The target was the phosphocarrier protein Chr from Bacillaceae.

Target sequence: MRVKEMKIIKNLPVDSLIKFIETANTFESDIRIKGGNFTIDAKSIIGVLTLVRAGLEVTLITQGDDEEEALKAISHLLL

Starting minibinder: SRQKIKNELLKHIEILKAMAKSQEDFNERLIDFFYQLAESKRGKEVGKRALRKIEKKGDKDLLKVFKEDESIQDDLVDFFERIQ

Every structure and every shift in binding described here was computed, and none was measured.

Round 1 tried L37P, which was predicted to diminish binding sharply. Leu37, in the binder's second helix, had rested against Val14 of the target, and with proline there the complex could not be modelled reliably. Proline lacks the backbone NH that a helix uses for hydrogen bonding, so it probably distorted the helix as well as removing a hydrophobic contact. The starting design stayed in place.

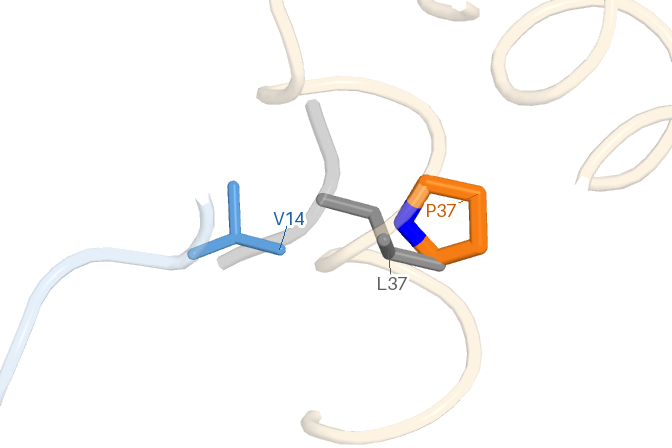
L37P beside target Val14, with the old side chain in gray, the new one in orange and the target in blue. These views use one predicted model apiece and draw its polar contacts as dashes; some don't hold up in repeat predictions, and the text doesn't count them.

In round 2, the predicted effect of F79I was strongly negative. Phe79, in the binder's fifth helix, had only grazed target Leu49, yet the isoleucine variant had no dependable placement on the target. So slight a contact did not explain the loss. The aromatic ring may have helped hold the binder's own helices together. Phe79 was kept.

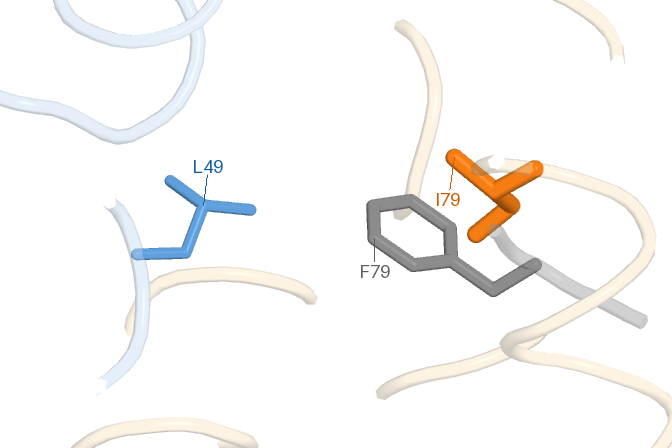
F79I, shown with Leu49 of the target.

Round 3 combined H12R+F33A, and the pair was predicted to diminish binding greatly. His12 in the binder's first helix had lain against target Ile46 and Gly47, while Phe33 in its second helix had covered target Leu49 and Thr50. No convincing bound arrangement remained. A long, charged arginine may have suited this largely nonpolar surface poorly, or alanine may have left a cavity, but the two effects could not be separated. Both changes were dropped.

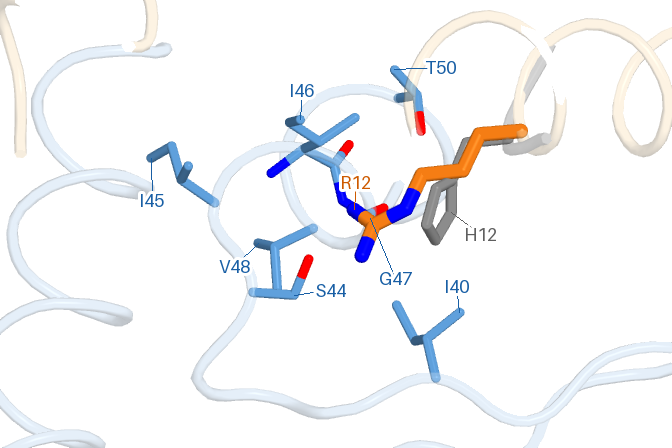
H12R laid onto the earlier design's pose, near target residues including Ile46, Gly47 and Thr50.

Q84F, in round 4, had a negative predicted effect. The binder's C-terminal Gln84 had touched target Ile45. Phenylalanine kept that contact and also reached target Ile21, but elsewhere binder Glu8 lost its hydrogen bond to target Ser44. Accommodating the ring may have shifted the binder enough to cost more than the added packing returned. The change was not kept.

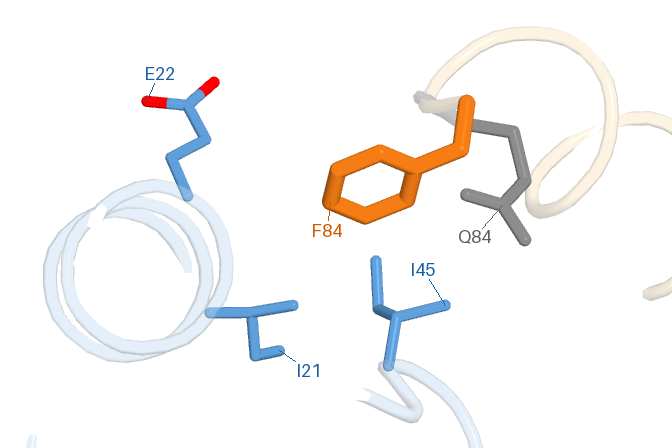
Q84F with target Ile21, Glu22 and Ile45.

Round 5 made F33L, which was predicted to boost binding. In the second helix, leucine held on to target Leu49 and gave up the phenylalanine's contact with target Thr50, while binder His12 gained a contact with target Leu51. A smaller side chain that was still hydrophobic may have let the neighboring first helix settle more closely. This variant became the best design so far.

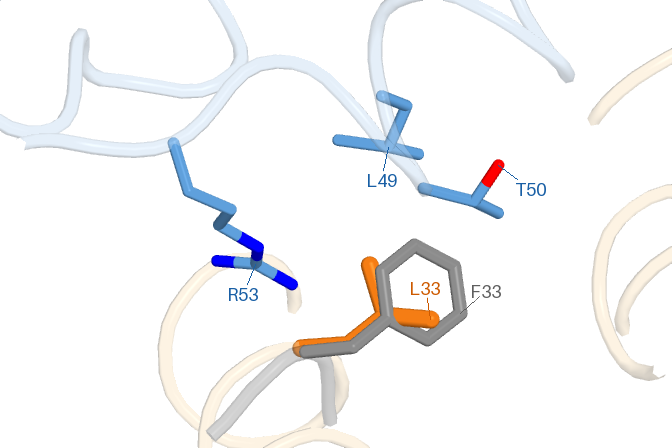
F33L facing Leu49, Thr50 and Arg53 of the target.

For K41Y in round 6, the predicted effect was negative. Lys41, in the loop after the binder's second helix, had formed a backbone hydrogen bond with target Asp15. Tyrosine only brushed that residue, and binder His12 lost its contact with target Leu51. Since the bond involved the backbone, the ring probably disturbed the loop's position, and removing a positive charge near the aspartate may have added to the cost. Lys41 stayed.

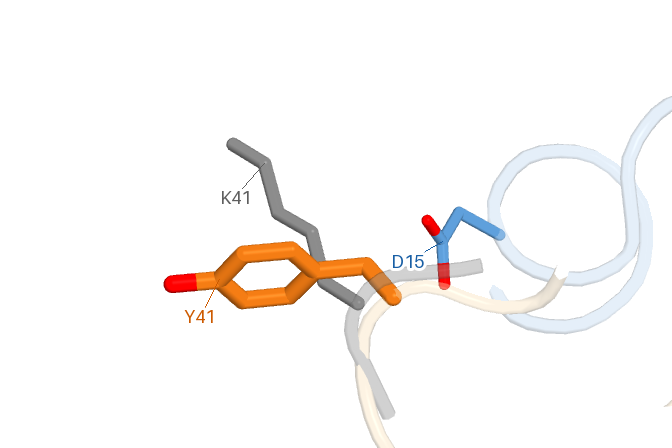
K41Y next to target Asp15.

Round 7 tested S40K and gave a large negative predicted effect. Ser40, in the same binder loop, had sat against target Val14, and with lysine no trustworthy model of the complex emerged. A long, flexible side chain ending in a charge was plausibly hard to accommodate against that small hydrophobic residue. Serine was retained.

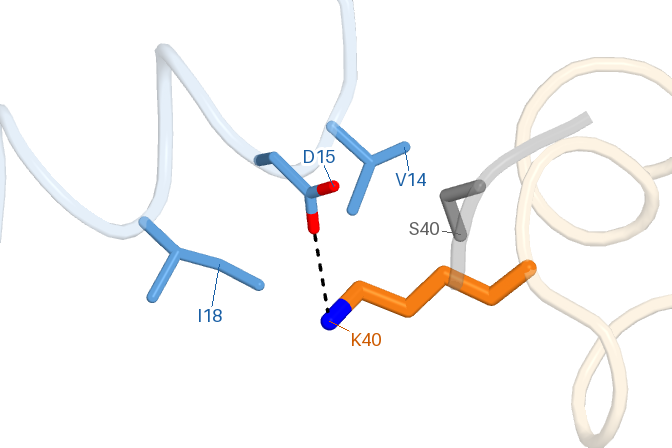
S40K with the target's Val14, Asp15 and Ile18.

In round 8, H12N was predicted to boost binding. His12 in the first helix had contacted target Ile46, Gly47 and Leu51, whereas asparagine touched only Leu51. Binder Leu9 also drew back from target Ile46, and binder Arg42 lost its salt bridge to target Glu22. These losses did not explain the gain, though a compact polar side chain may have fitted more easily than a ring beside the target helix. Asn12 joined Leu33 in the best design so far.

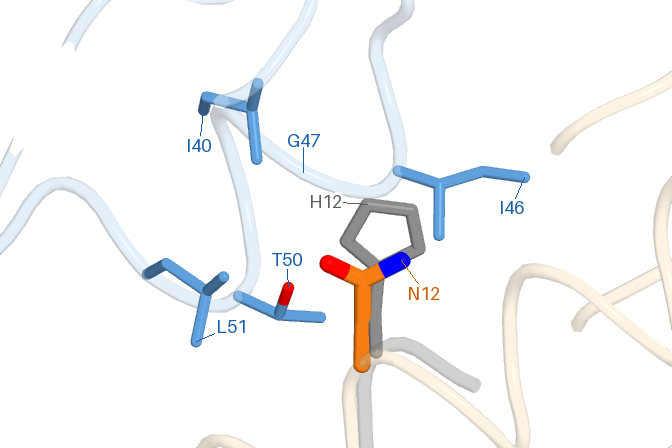
H12N among target Ile40, Ile46, Gly47, Thr50 and Leu51.

Round 9 introduced Q84I, which left predicted binding about the same. In the best design so far, the terminal Gln84 lay against target Ile45 and hydrogen bonded to both its backbone and target Ser44. Isoleucine replaced this arrangement with nonpolar contacts to target Ile45 and Ile46. The exchange appeared roughly even, suggesting that this site could use either a polar or an aliphatic partner. Gln84 was left in place.

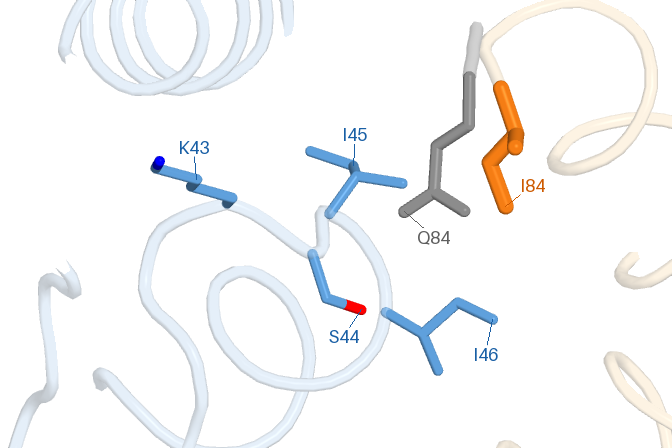
Q84I alongside target Lys43, Ser44, Ile45 and Ile46.

The predicted effect of I83W, in round 10, was neutral. Tryptophan near the end of the fifth helix met the same target residues as isoleucine, Ile18 and Ile45. Binder Leu9 regained target Ile46 and binder Arg42 formed a salt bridge with target Asp15, but binder Gln84 no longer nestled against target Ile45. The hydrophobic patch seemed to have room for a large ring without rewarding it. Ile83 remained.

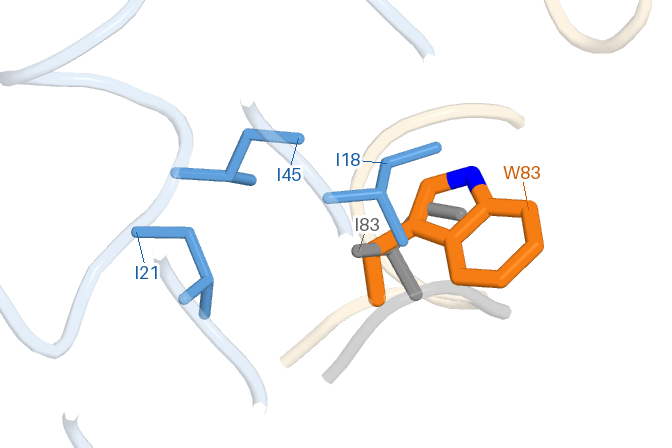
I83W with Ile18, Ile21 and Ile45 of the target.

Round 11 brought M19W, predicted to diminish binding severely. Met19 in the first helix had leaned on target Phe38, and tryptophan extended that contact to target Leu51 and Leu56. The broader contact did not account for the result. One possibility was that the rigid, bulky indole strained a space to which flexible methionine could adapt. The change was discarded.

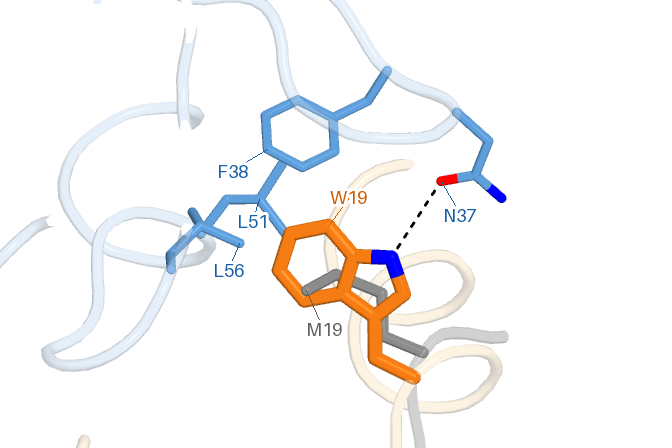
M19W near target Asn37, Phe38, Leu51 and Leu56.

Round 12 paired N12H+M19L, and the predicted effect was negative. The restored His12 touched target Ile46 and Gly47 in place of Leu51. Leu19 kept methionine's contact with target Phe38, but Ile15, between the two sites on the binder's first helix, lost its own contact with that ring. The result agreed with the earlier preference for asparagine at position 12, although leucine's share could not be isolated. Neither change was carried forward.

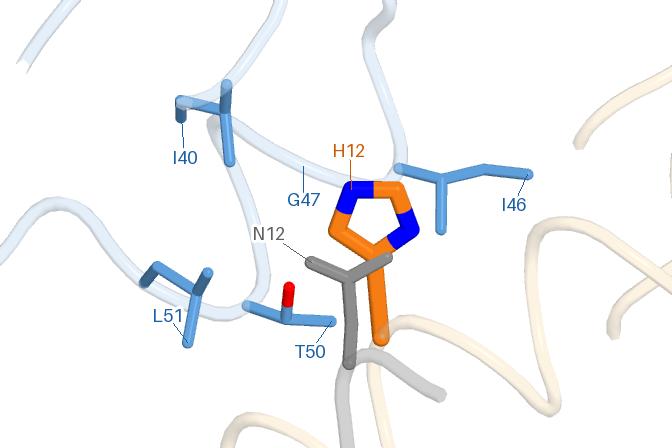
N12H with target Ile40, Ile46, Gly47, Thr50 and Leu51.

L9Y, in round 13, was predicted to diminish binding by a wide margin. Leu9 in the first helix had only skimmed target Ile46, and tyrosine engaged it more fully. Binder Asn12 also gained target Gly47, and binder Arg42 paired again with target Glu22. However, binder Glu8 lost both its hydrogen bond to target Ser44 and its contact with Ile46, and binder Gln36 lost a hydrogen bond to target Arg53. The larger ring probably pushed the binder away from these polar partners. Leu9 was kept.

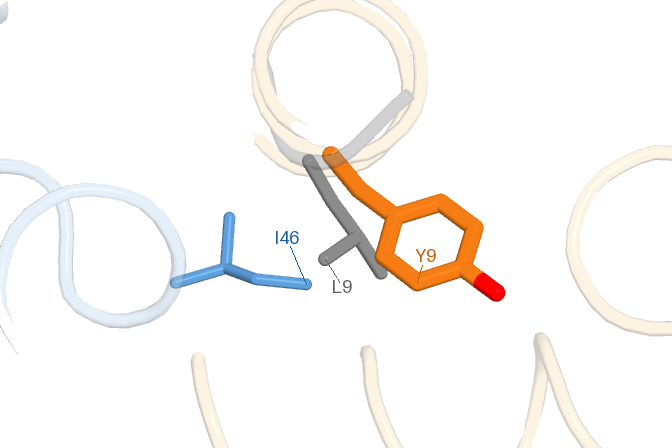
L9Y beside target Ile46, with the old binder laid onto the new pose.

In round 14, K11S made no appreciable difference to predicted binding. Neither lysine nor serine at this first-helix position kept up a contact with the target, which probably explained why length and charge mattered so little. The best design so far was unchanged.

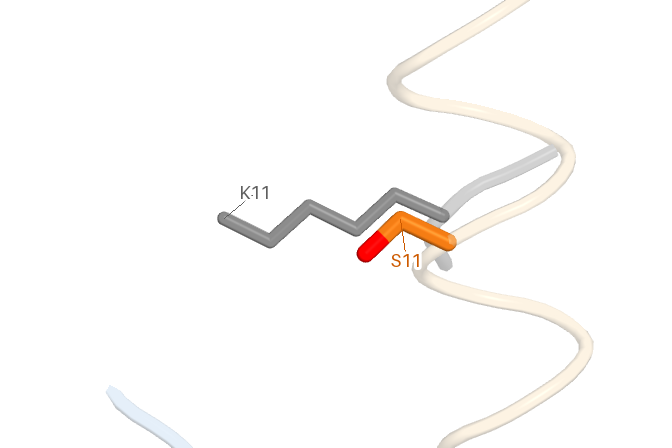
K11S, with no target residue near enough to be drawn.

Round 15 tried Q36S+S40H, with a neutral predicted effect. In the second helix, Ser36 hydrogen bonded to target Arg53 as glutamine had, but no longer reached target Val14. In the loop, His40 kept serine's contact with Val14 and added packing and a hydrogen bond with target Asp15. Meanwhile binder Leu37 left Val14, binder Lys41 lost its backbone bond with Asp15, and binder Arg42 left target Ile18. Gains and losses apparently cancelled, and the pair was not adopted.

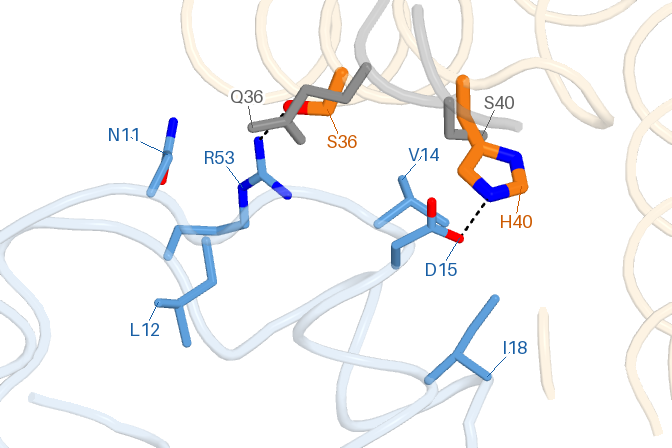
Q36S+S40H near target residues including Val14, Asp15, Ile18 and Arg53.

For M19H+R42E in round 16, the predicted effect was positive. His19 in the first helix preserved the contact with target Phe38, and it also lay against target Asn37 and hydrogen bonded to its backbone. In the loop, Glu42 stayed against target Ile18 but lacked the backbone hydrogen bond that Arg42 had made with target Asp15. Histidine's modest ring, able both to pack and to hydrogen bond, offered a plausible explanation, but neither change was tested alone. Both entered the best design so far.

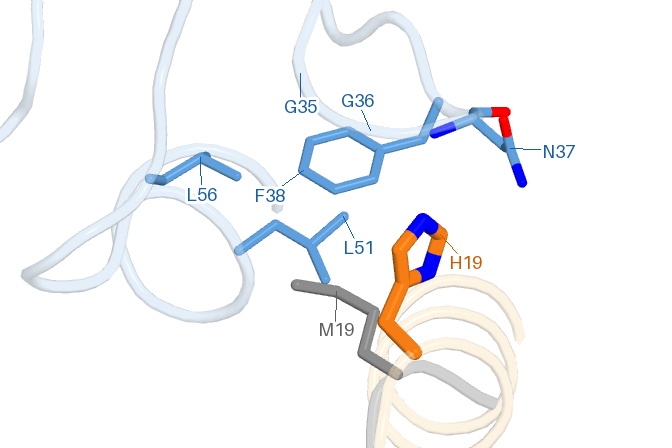
M19H among target residues including Asn37, Phe38, Leu51 and Leu56.

Round 17 made L16M, and predicted binding was essentially unchanged. Leu16 in the first helix had rested on target Leu51, while methionine rested on the adjacent Thr50. One hydrophobic side chain seemed to serve about as well as another of similar size along this target helix. Leu16 stayed.

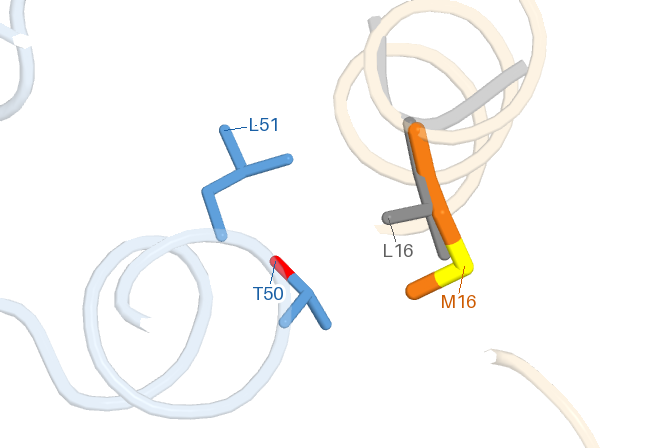
L16M with target Thr50 and Leu51.

With I83V in round 18, the predicted effect was negligible. Valine in the fifth helix still reached target Ile18 and Ile45. Binder Phe79 picked up target Val14, while binder Leu16 lost target Leu51. Together with the tryptophan variant, this suggested that position 83 accepted hydrophobic side chains of quite different sizes. Isoleucine was retained.

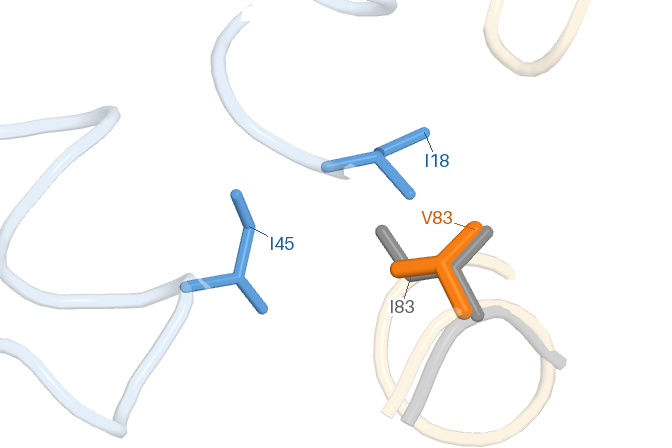
I83V beside Ile18 and Ile45 of the target.

Round 19 tested R29N, which was predicted to boost binding. Arg29 in the second helix had made no lasting contact with the target, and asparagine only lightly touched target Arg53. Binder Leu16 came to lie against Arg53, while binder Asp32 lost its salt bridge to that residue and its hydrogen bond to target Asn11. Binder Gln36 also left target Val14. The contacts alone did not explain the gain, but removing a positive charge near Arg53 may have eased repulsion and let it settle against the binder. The change was kept.

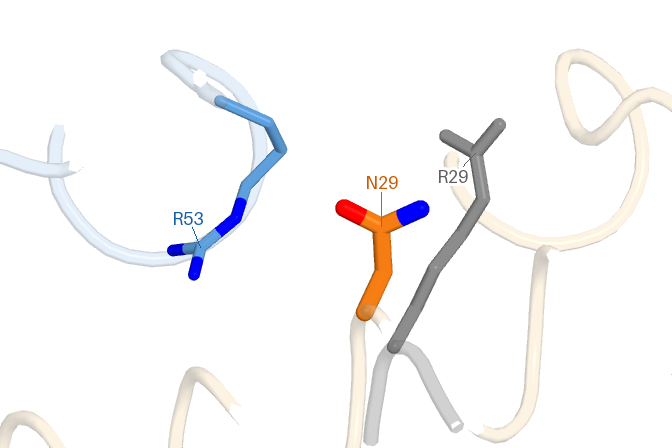
R29N next to target Arg53.

The best design overall carried H12N+M19H+R29N+F33L+R42E. It was predicted to bind far better than the starting design, and its interface was modelled with confidence.

Final sequence: SRQKIKNELLKNIEILKAHAKSQEDFNENLIDLFYQLAESKEGKEVGKRALRKIEKKGDKDLLKVFKEDESIQDDLVDFFERIQ

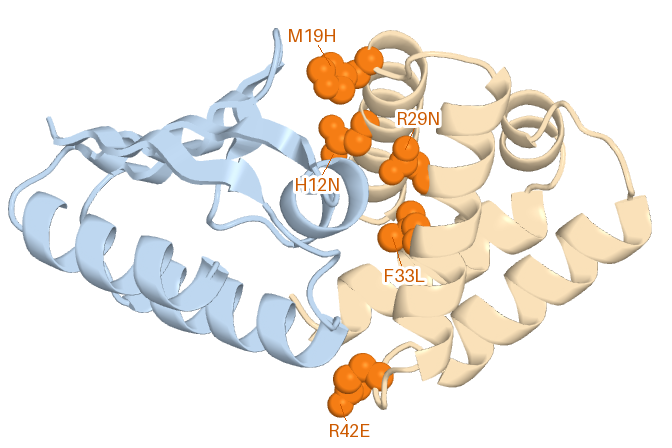
The whole final complex, with the target in pale blue, the binder in pale orange and the side chains that differ from the start as orange spheres.

The predictions favored a binder that covered the target's hydrophobic stretch of Ile45, Ile46, Leu49 and Leu51, along with nearby Phe38, without crowding it. Binder Ile5, Ile15, Leu16, Leu33 and Phe80 supplied much of that nonpolar cover, and Ile83 spanned target Ile18 and Ile45. Leucine was preferred to phenylalanine at binder position 33, and compact asparagine to histidine at 12. Position 16 also accepted methionine, and position 83 accepted valine or tryptophan. Histidine at 19, against target Phe38, was favored in combination with glutamate at 42, against target Ile18.

Around that core, the favored design kept hydrogen bonds from binder Glu8 to target Ser44, and from binder Gln36 to target Arg53 and the backbone of target Leu12. It placed a small serine at position 40 against target Val14, and a neutral residue at 29 near Arg53. The predictions argued against proline at binder position 37, lysine at 40, isoleucine in place of Phe79, and arginine at 12 combined with alanine at 33. They also disfavored the large aromatic side chains tried at positions 9, 19, 41 and 84, even where those rings touched more of the target.